Side-chain changes in a minibinder against ribonuclease VapC

A tryptophan, with an aspartate one helical turn away, marks the site considered here on ribonuclease VapC from a Betaproteobacteria bacterium. The binder is a helical protein of 94 residues. All structures and outcomes below are computed predictions, and none has been measured.

Target sequence: MPGELVVDSGFLIGLFDETDPLHSRCRDFLRDYRGRFLTTEAVLTEALALLSHVQQSRCLDWLGDAAQAGLLIVDREPVDFRAVEKLARKYADQPMDFADASVVLLAHRSGIREILTADRRDFAVYRISGRTRFIDILAGDQ

Starting binder sequence: SAVEELKKMAEKAAEEILKKEASPKEKQRLVKDAIVDIAKKAYELGLSEEEEKELEEIVADIFFKVLREIFGDGLDEEEVKKRLKSMLRVHLRV

In the starting model, binder helix 4 lies across that tryptophan, W62, and the target's D65, A66, Q68, A69 and L71. Binder helix 2 runs along a more charged stretch formed by target R31, D32 and R34, while the binder's last residue, V94, rests against target L15, R27 and L30. Each trial mutates the running best, initially the starting design, and is compared with it. Mutations are carried forward only where stated.

Trial 1 combines Y43F and R93V, and the design ranks lower. In helix 2, F43 keeps the tyrosine's contact with target R31 and adds R27. In the terminal loop, R93 only grazes target W62, whereas V93 settles against L15, F16, L30 and W62, and binder V94 loses L15. The extra nonpolar contact brings no net benefit, though the loss cannot be assigned to either mutation.

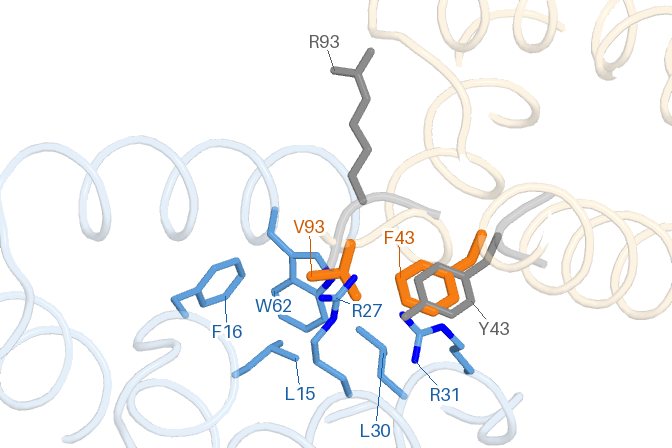
R93V and Y43F near target L15, F16, R27, L30, R31 and W62, with old side chains gray, new ones orange and target residues blue. Here and below, any dashes link polar atoms that lie close in one sampled model; the discussion ignores those that don't recur across predictions.

With R83K and S86A, both in helix 4, trial 2 leaves the ranking about the same. K83 touches target A69 as the arginine does. A86 gives up the serine's hydrogen bond to target D65 but still lies against D65, Q68 and A69, and binder E79 loses its hydrogen bond to Q68. Neither bond appears essential.

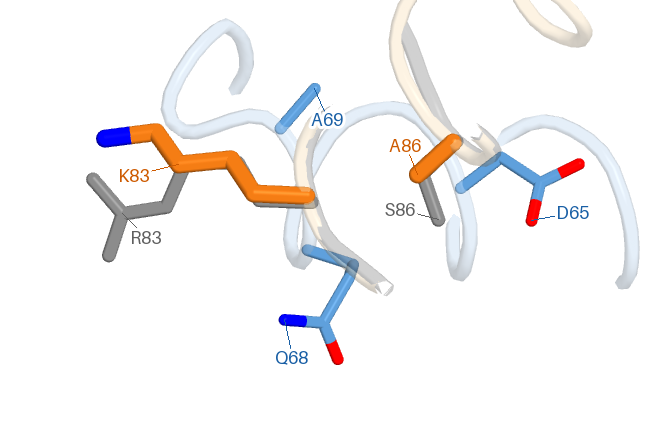
S86A and R83K beside target D65, Q68 and A69.

Trial 3 makes the single mutation H91Y, and the modelled interaction gets stronger. Both histidine and tyrosine at this helix 4 position hydrogen-bond to the backbone of target Y33, but the tyrosine also reaches target L71. The larger ring probably helps by covering nonpolar surface while keeping the polar contact, even though binder K40 no longer leans on target R31. H91Y enters the running best.

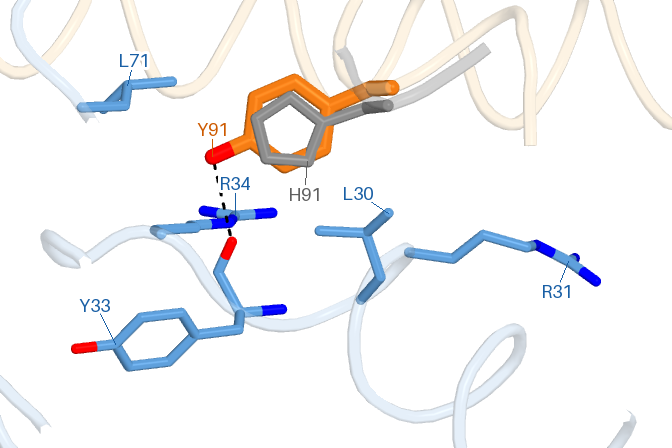
H91Y among target L30, R31, Y33, R34 and L71.

In trial 4, V36Q and R89Y give a design that is inferior by the score. Q36 in helix 2 keeps the valine's contact with target R34 and adds hydrogen bonds to the backbone of R31 and Y33, but binder Y91 loses its own bond to Y33. In helix 4, the salt bridge from R89 to target D65 disappears, and Y89 scarcely reaches that residue. Either the lost charge pair or competition for the target backbone could be responsible.

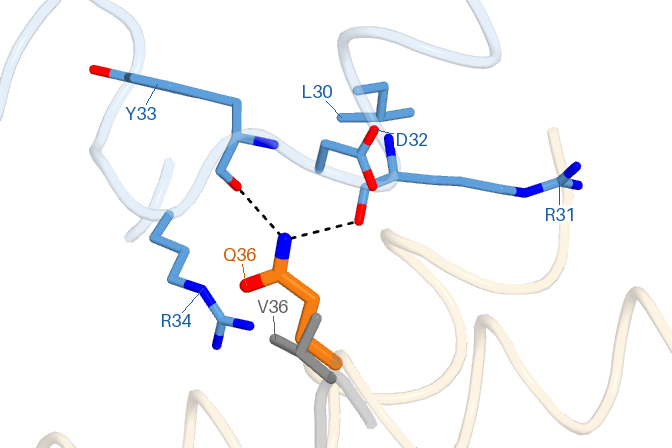
V36Q alongside target L30, R31, D32, Y33 and R34.

Trial 5 pairs R83L with V90E, and the design ranks far lower. The variant has no reliable predicted binding arrangement, so its contacts cannot be described. In the running best, R83 touches target A69, and V90 nestles among target W62, D65, A66 and L71. A carboxylate in that largely nonpolar spot, beside an aspartate, is a plausible cause, although V90E is not tested alone.

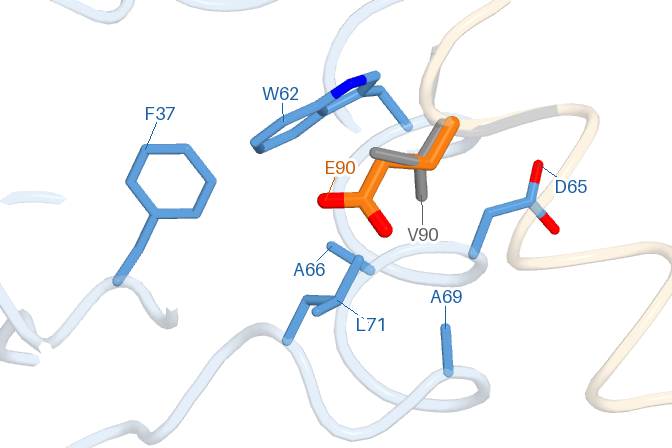
V90E, with the variant laid onto the earlier design's pose, near target F37, W62, D65, A66, A69 and L71.

R83K by itself, in trial 6, makes no appreciable difference to the ranking. The side chain's contact shifts from target A69 to Q68, binder E79 loses its hydrogen bond to Q68, and binder V94 picks up target R31. The two long, basic residues seem interchangeable here.

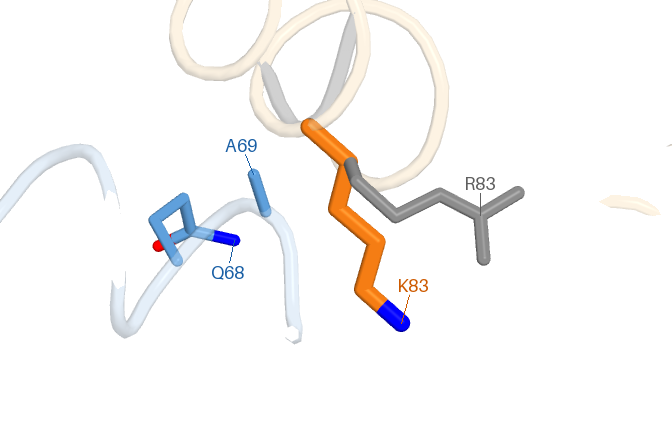
R83K next to target Q68 and A69.

Trial 7 introduces D33M in helix 2, which is expected to hurt. The aspartate forms a salt bridge with target R34, while the methionine hardly meets it. A nonpolar side chain is presumably a poor neighbour for this charged loop residue.

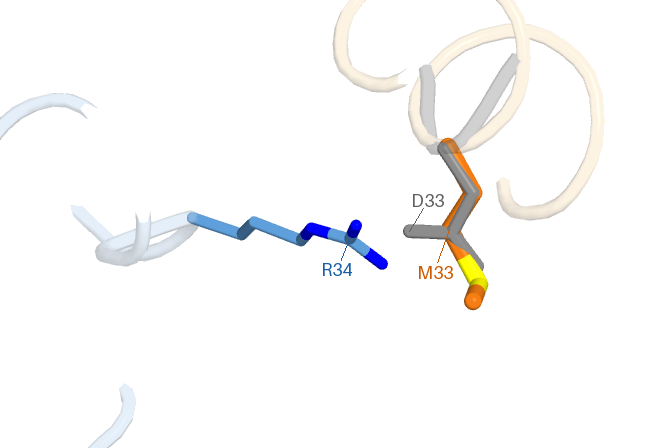
D33M opposite target R34.

For K82H with S86Y in trial 8, the modelled interaction gets much weaker. H82 hydrogen-bonds to target Q68, which the lysine simply rests against. Y86 touches target D65, Q68 and A69 but lacks the serine's bond to D65. Binder E79 also loses its bond to Q68, and binder M87 its contact with A69. A bulky ring at position 86 may prop the helices apart, though H82 could share the blame.

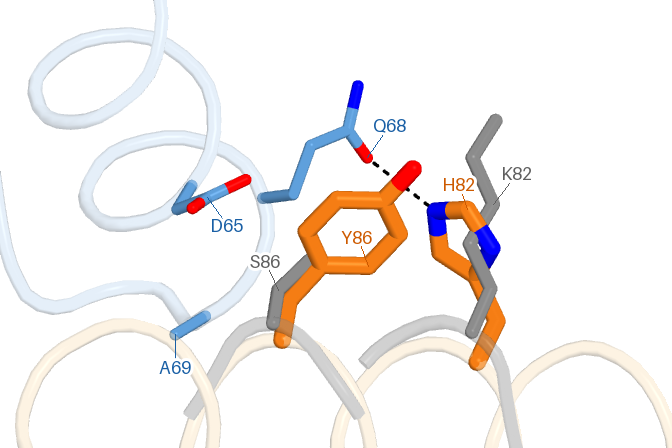
S86Y and K82H facing target D65, Q68 and A69.

Trial 9 tests R93E alone, and the result ranks far lower. The arginine has no persistent contact with the target, but the glutamate puts a negative charge close to target D65. Repulsion is the likely explanation, so even a loop position with no steady partner can be sensitive to charge.

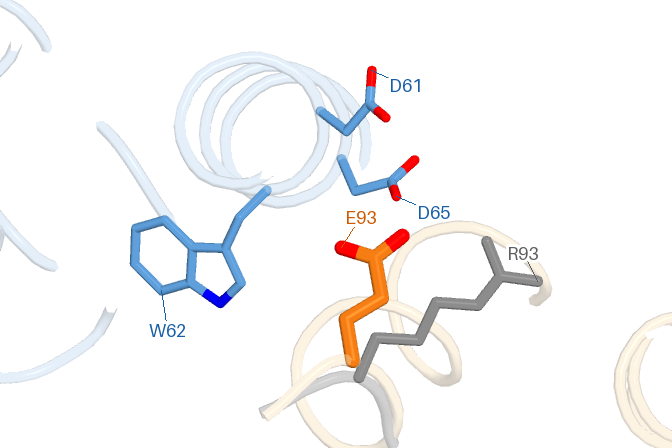
R93E near target D61, W62 and D65.

R83T and V90I, in trial 10, are together expected to hurt. T83 trades the arginine's contact with target A69 for a hydrogen bond to Q68. I90 reproduces the valine's interactions, including the backbone hydrogen bond to target W62 and the fit against W62, D65, A66 and L71. These contacts do not explain the decline.

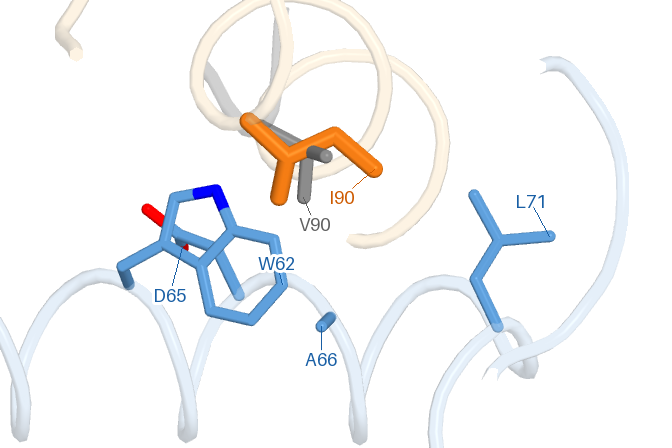
V90I against target W62, D65, A66 and L71.

Trial 11 brings together K32H and S86A, and the design is superior by the score. In helix 2, the lysine's hydrogen bond to the backbone of target R34 gives way to a histidine lying against that residue. A86 stays against target D65 and Q68 without the serine's bond to D65. Binder V94 gains target R31, and E79 loses its bond to Q68. Less positive charge beside R34 may help, as may alanine's preference for helices, but the two effects are not separated. Both mutations are carried forward.

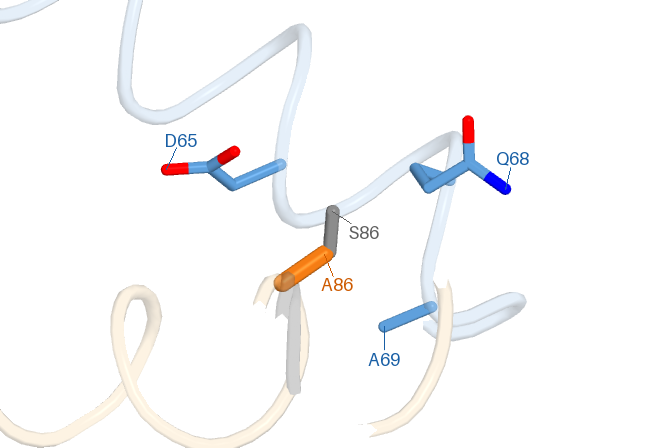
S86A beside target D65, Q68 and A69.

After D33N in trial 12, the ranking is essentially unchanged. Like methionine, asparagine forfeits the salt bridge and makes little contact with target R34, so losing that bridge need not be costly. A small polar residue may be enough here, or a new hydrogen bond from binder Y43 to target R31 may compensate.

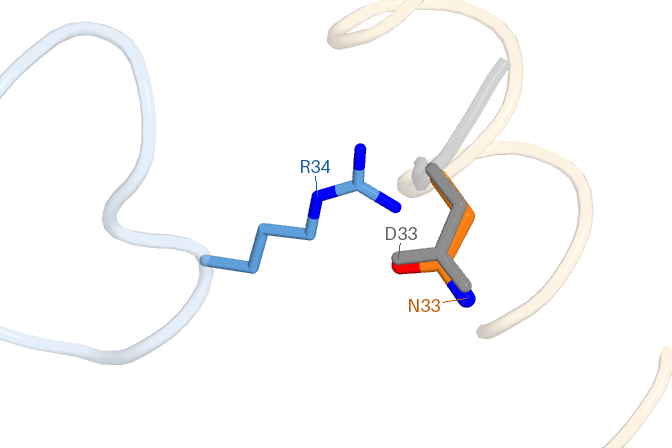
D33N opposite target R34.

Trial 13 applies A86G and M87S, and the predicted interaction is much weaker. G86 only brushes target D65, Q68 and A69, losing the alanine's close fit to D65 and Q68. Position 87 is marginal to target A69 both before and after. Binder R83 loses A69, and although binder H32 gains target L71 and a bond to the R34 backbone, the design still suffers. Both mutations remove side-chain bulk and favor helices less, which may loosen helix 4.

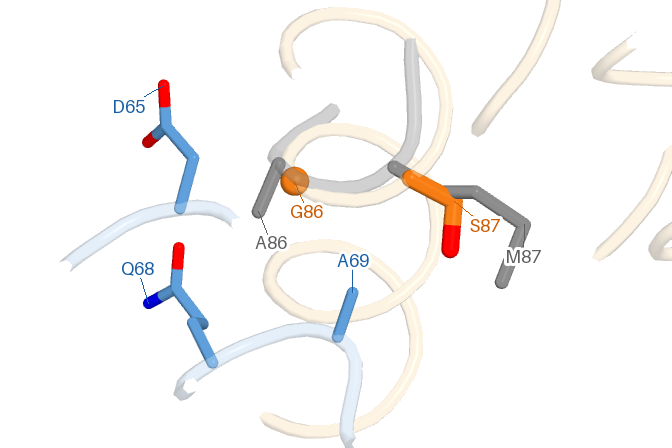
A86G and M87S across from target D65, Q68 and A69.

With Y43H and R83K, trial 14 ranks higher. H43 keeps the tyrosine's contact with target R31 and adds a hydrogen bond to it. K83 only skims target Q68 and A69, whereas the arginine touches A69 and bonds to its backbone. Binder Y91 gains R31 as V94 loses side-chain contact with R27 and R31. The neutral result for R83K in trial 6 points toward the histidine, but that test uses an earlier design, so the attribution is tentative. Both mutations join the running best.

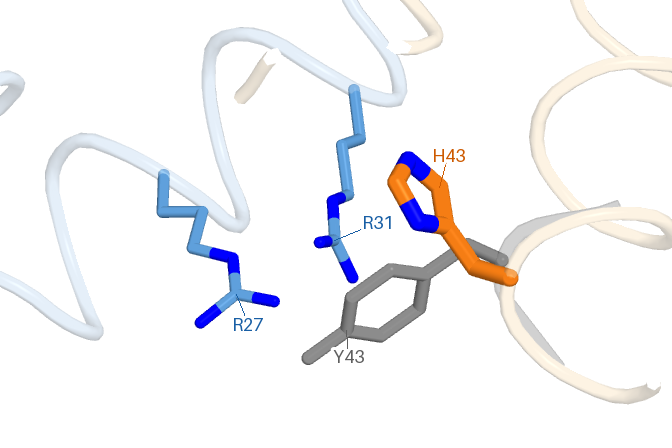
Y43H near target R27 and R31.

Trial 15 reverses a charge in helix 3 with K53E, and the design ranks about level. Neither side chain has a lasting contact with the target, and the charge here seems to matter little.

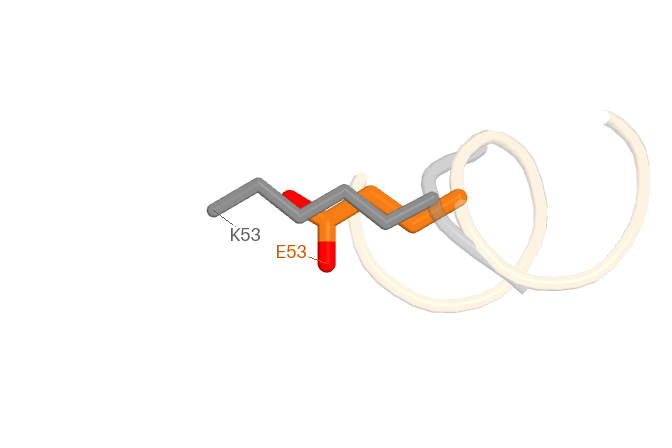
K53E, with no target residue close enough to be drawn.

In trial 16, K83G and V94F make the modelled interaction weaker. Position 83 remains at the fringe of target Q68 and A69. F94 keeps the valine's contacts with target L15 and L30 and its backbone bond to R31, and adds F16, R27 and W62. Binder R93 now meets target D61 and W62 and forms a salt bridge with D65, but H43 loses its bond to R31 and Y91 its contact there. The ring may disturb the arrangement around R31, or glycine may destabilize helix 4.

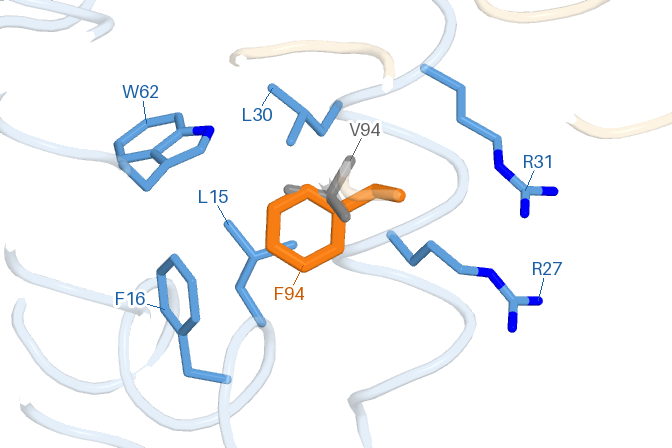
V94F among target L15, F16, R27, L30, R31 and W62.

E21P and R29Q, in trial 17, have little effect on the ranking. Loop position 21 stays clear of the target. In helix 2, Q29 makes a hydrogen bond to the backbone of target R34, where the arginine has no regular partner, yet the pair shows no evident gain.

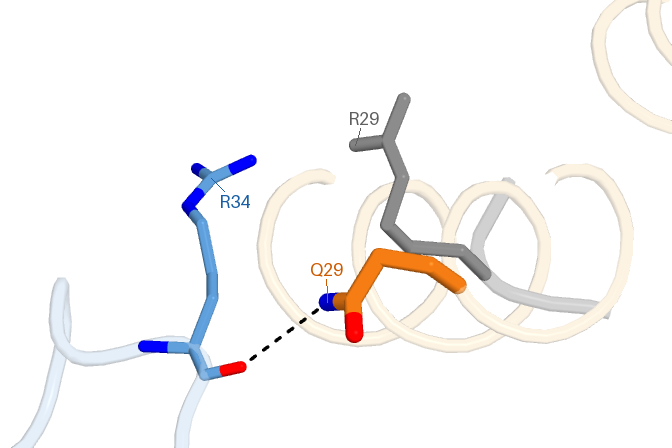
R29Q near target R34.

Trial 18 combines K12R in helix 1 with L67Y in helix 3, and the design is comparable by the score. Neither position engages the target before or after mutation, which fits the neutral outcome.

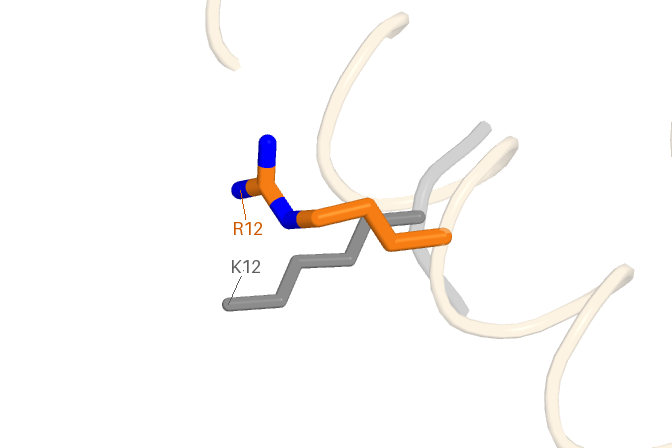
K12R, with no target residue near enough to be drawn.

The best design overall is that of trial 14, carrying K32H, Y43H, R83K, S86A and H91Y. It ranks far higher than the starting design, and its interface is predicted with confidence.

Final binder sequence: SAVEELKKMAEKAAEEILKKEASPKEKQRLVHDAIVDIAKKAHELGLSEEEEKELEEIVADIFFKVLREIFGDGLDEEEVKKKLKAMLRVYLRV

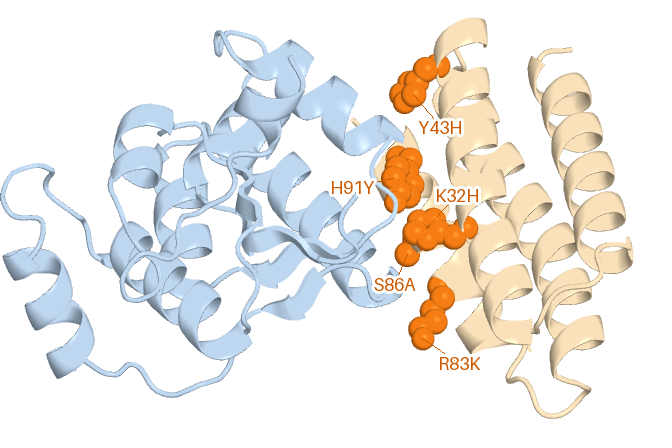
The whole final complex, with the target pale blue, the binder pale orange and side chains that differ from the start as orange spheres.

The predictions favor a binder whose helix 4 fits closely against the target surface around W62. This means a small side chain such as alanine at 86, valine at 90 against target W62, A66 and L71, and arginine at 89 paired with target D65. Tyrosine at 91, bonded to the target Y33 backbone and covering L71, is the only improvement isolated by a single mutation. Valine at 94 covers target L15 and L30, and position 83 accepts lysine or arginine.

Along helix 2, the favored design surrounds target R34 with H32, D33, V36 and D37, pairs K40 with target D32, and offers H43 to target R31. Position 33 tolerates asparagine but fares worse with methionine.

The predictions most clearly disfavor an acidic residue at 93, near target D65. With less certainty, because these mutations come in pairs, they also disfavor glutamate at 90, tyrosine or glycine at 86, loss of the arginine at 89, and extra nonpolar contact from valine at 93 or phenylalanine at 94. Added contacts are no guarantee of stronger predicted binding, particularly when neighbouring ones are lost.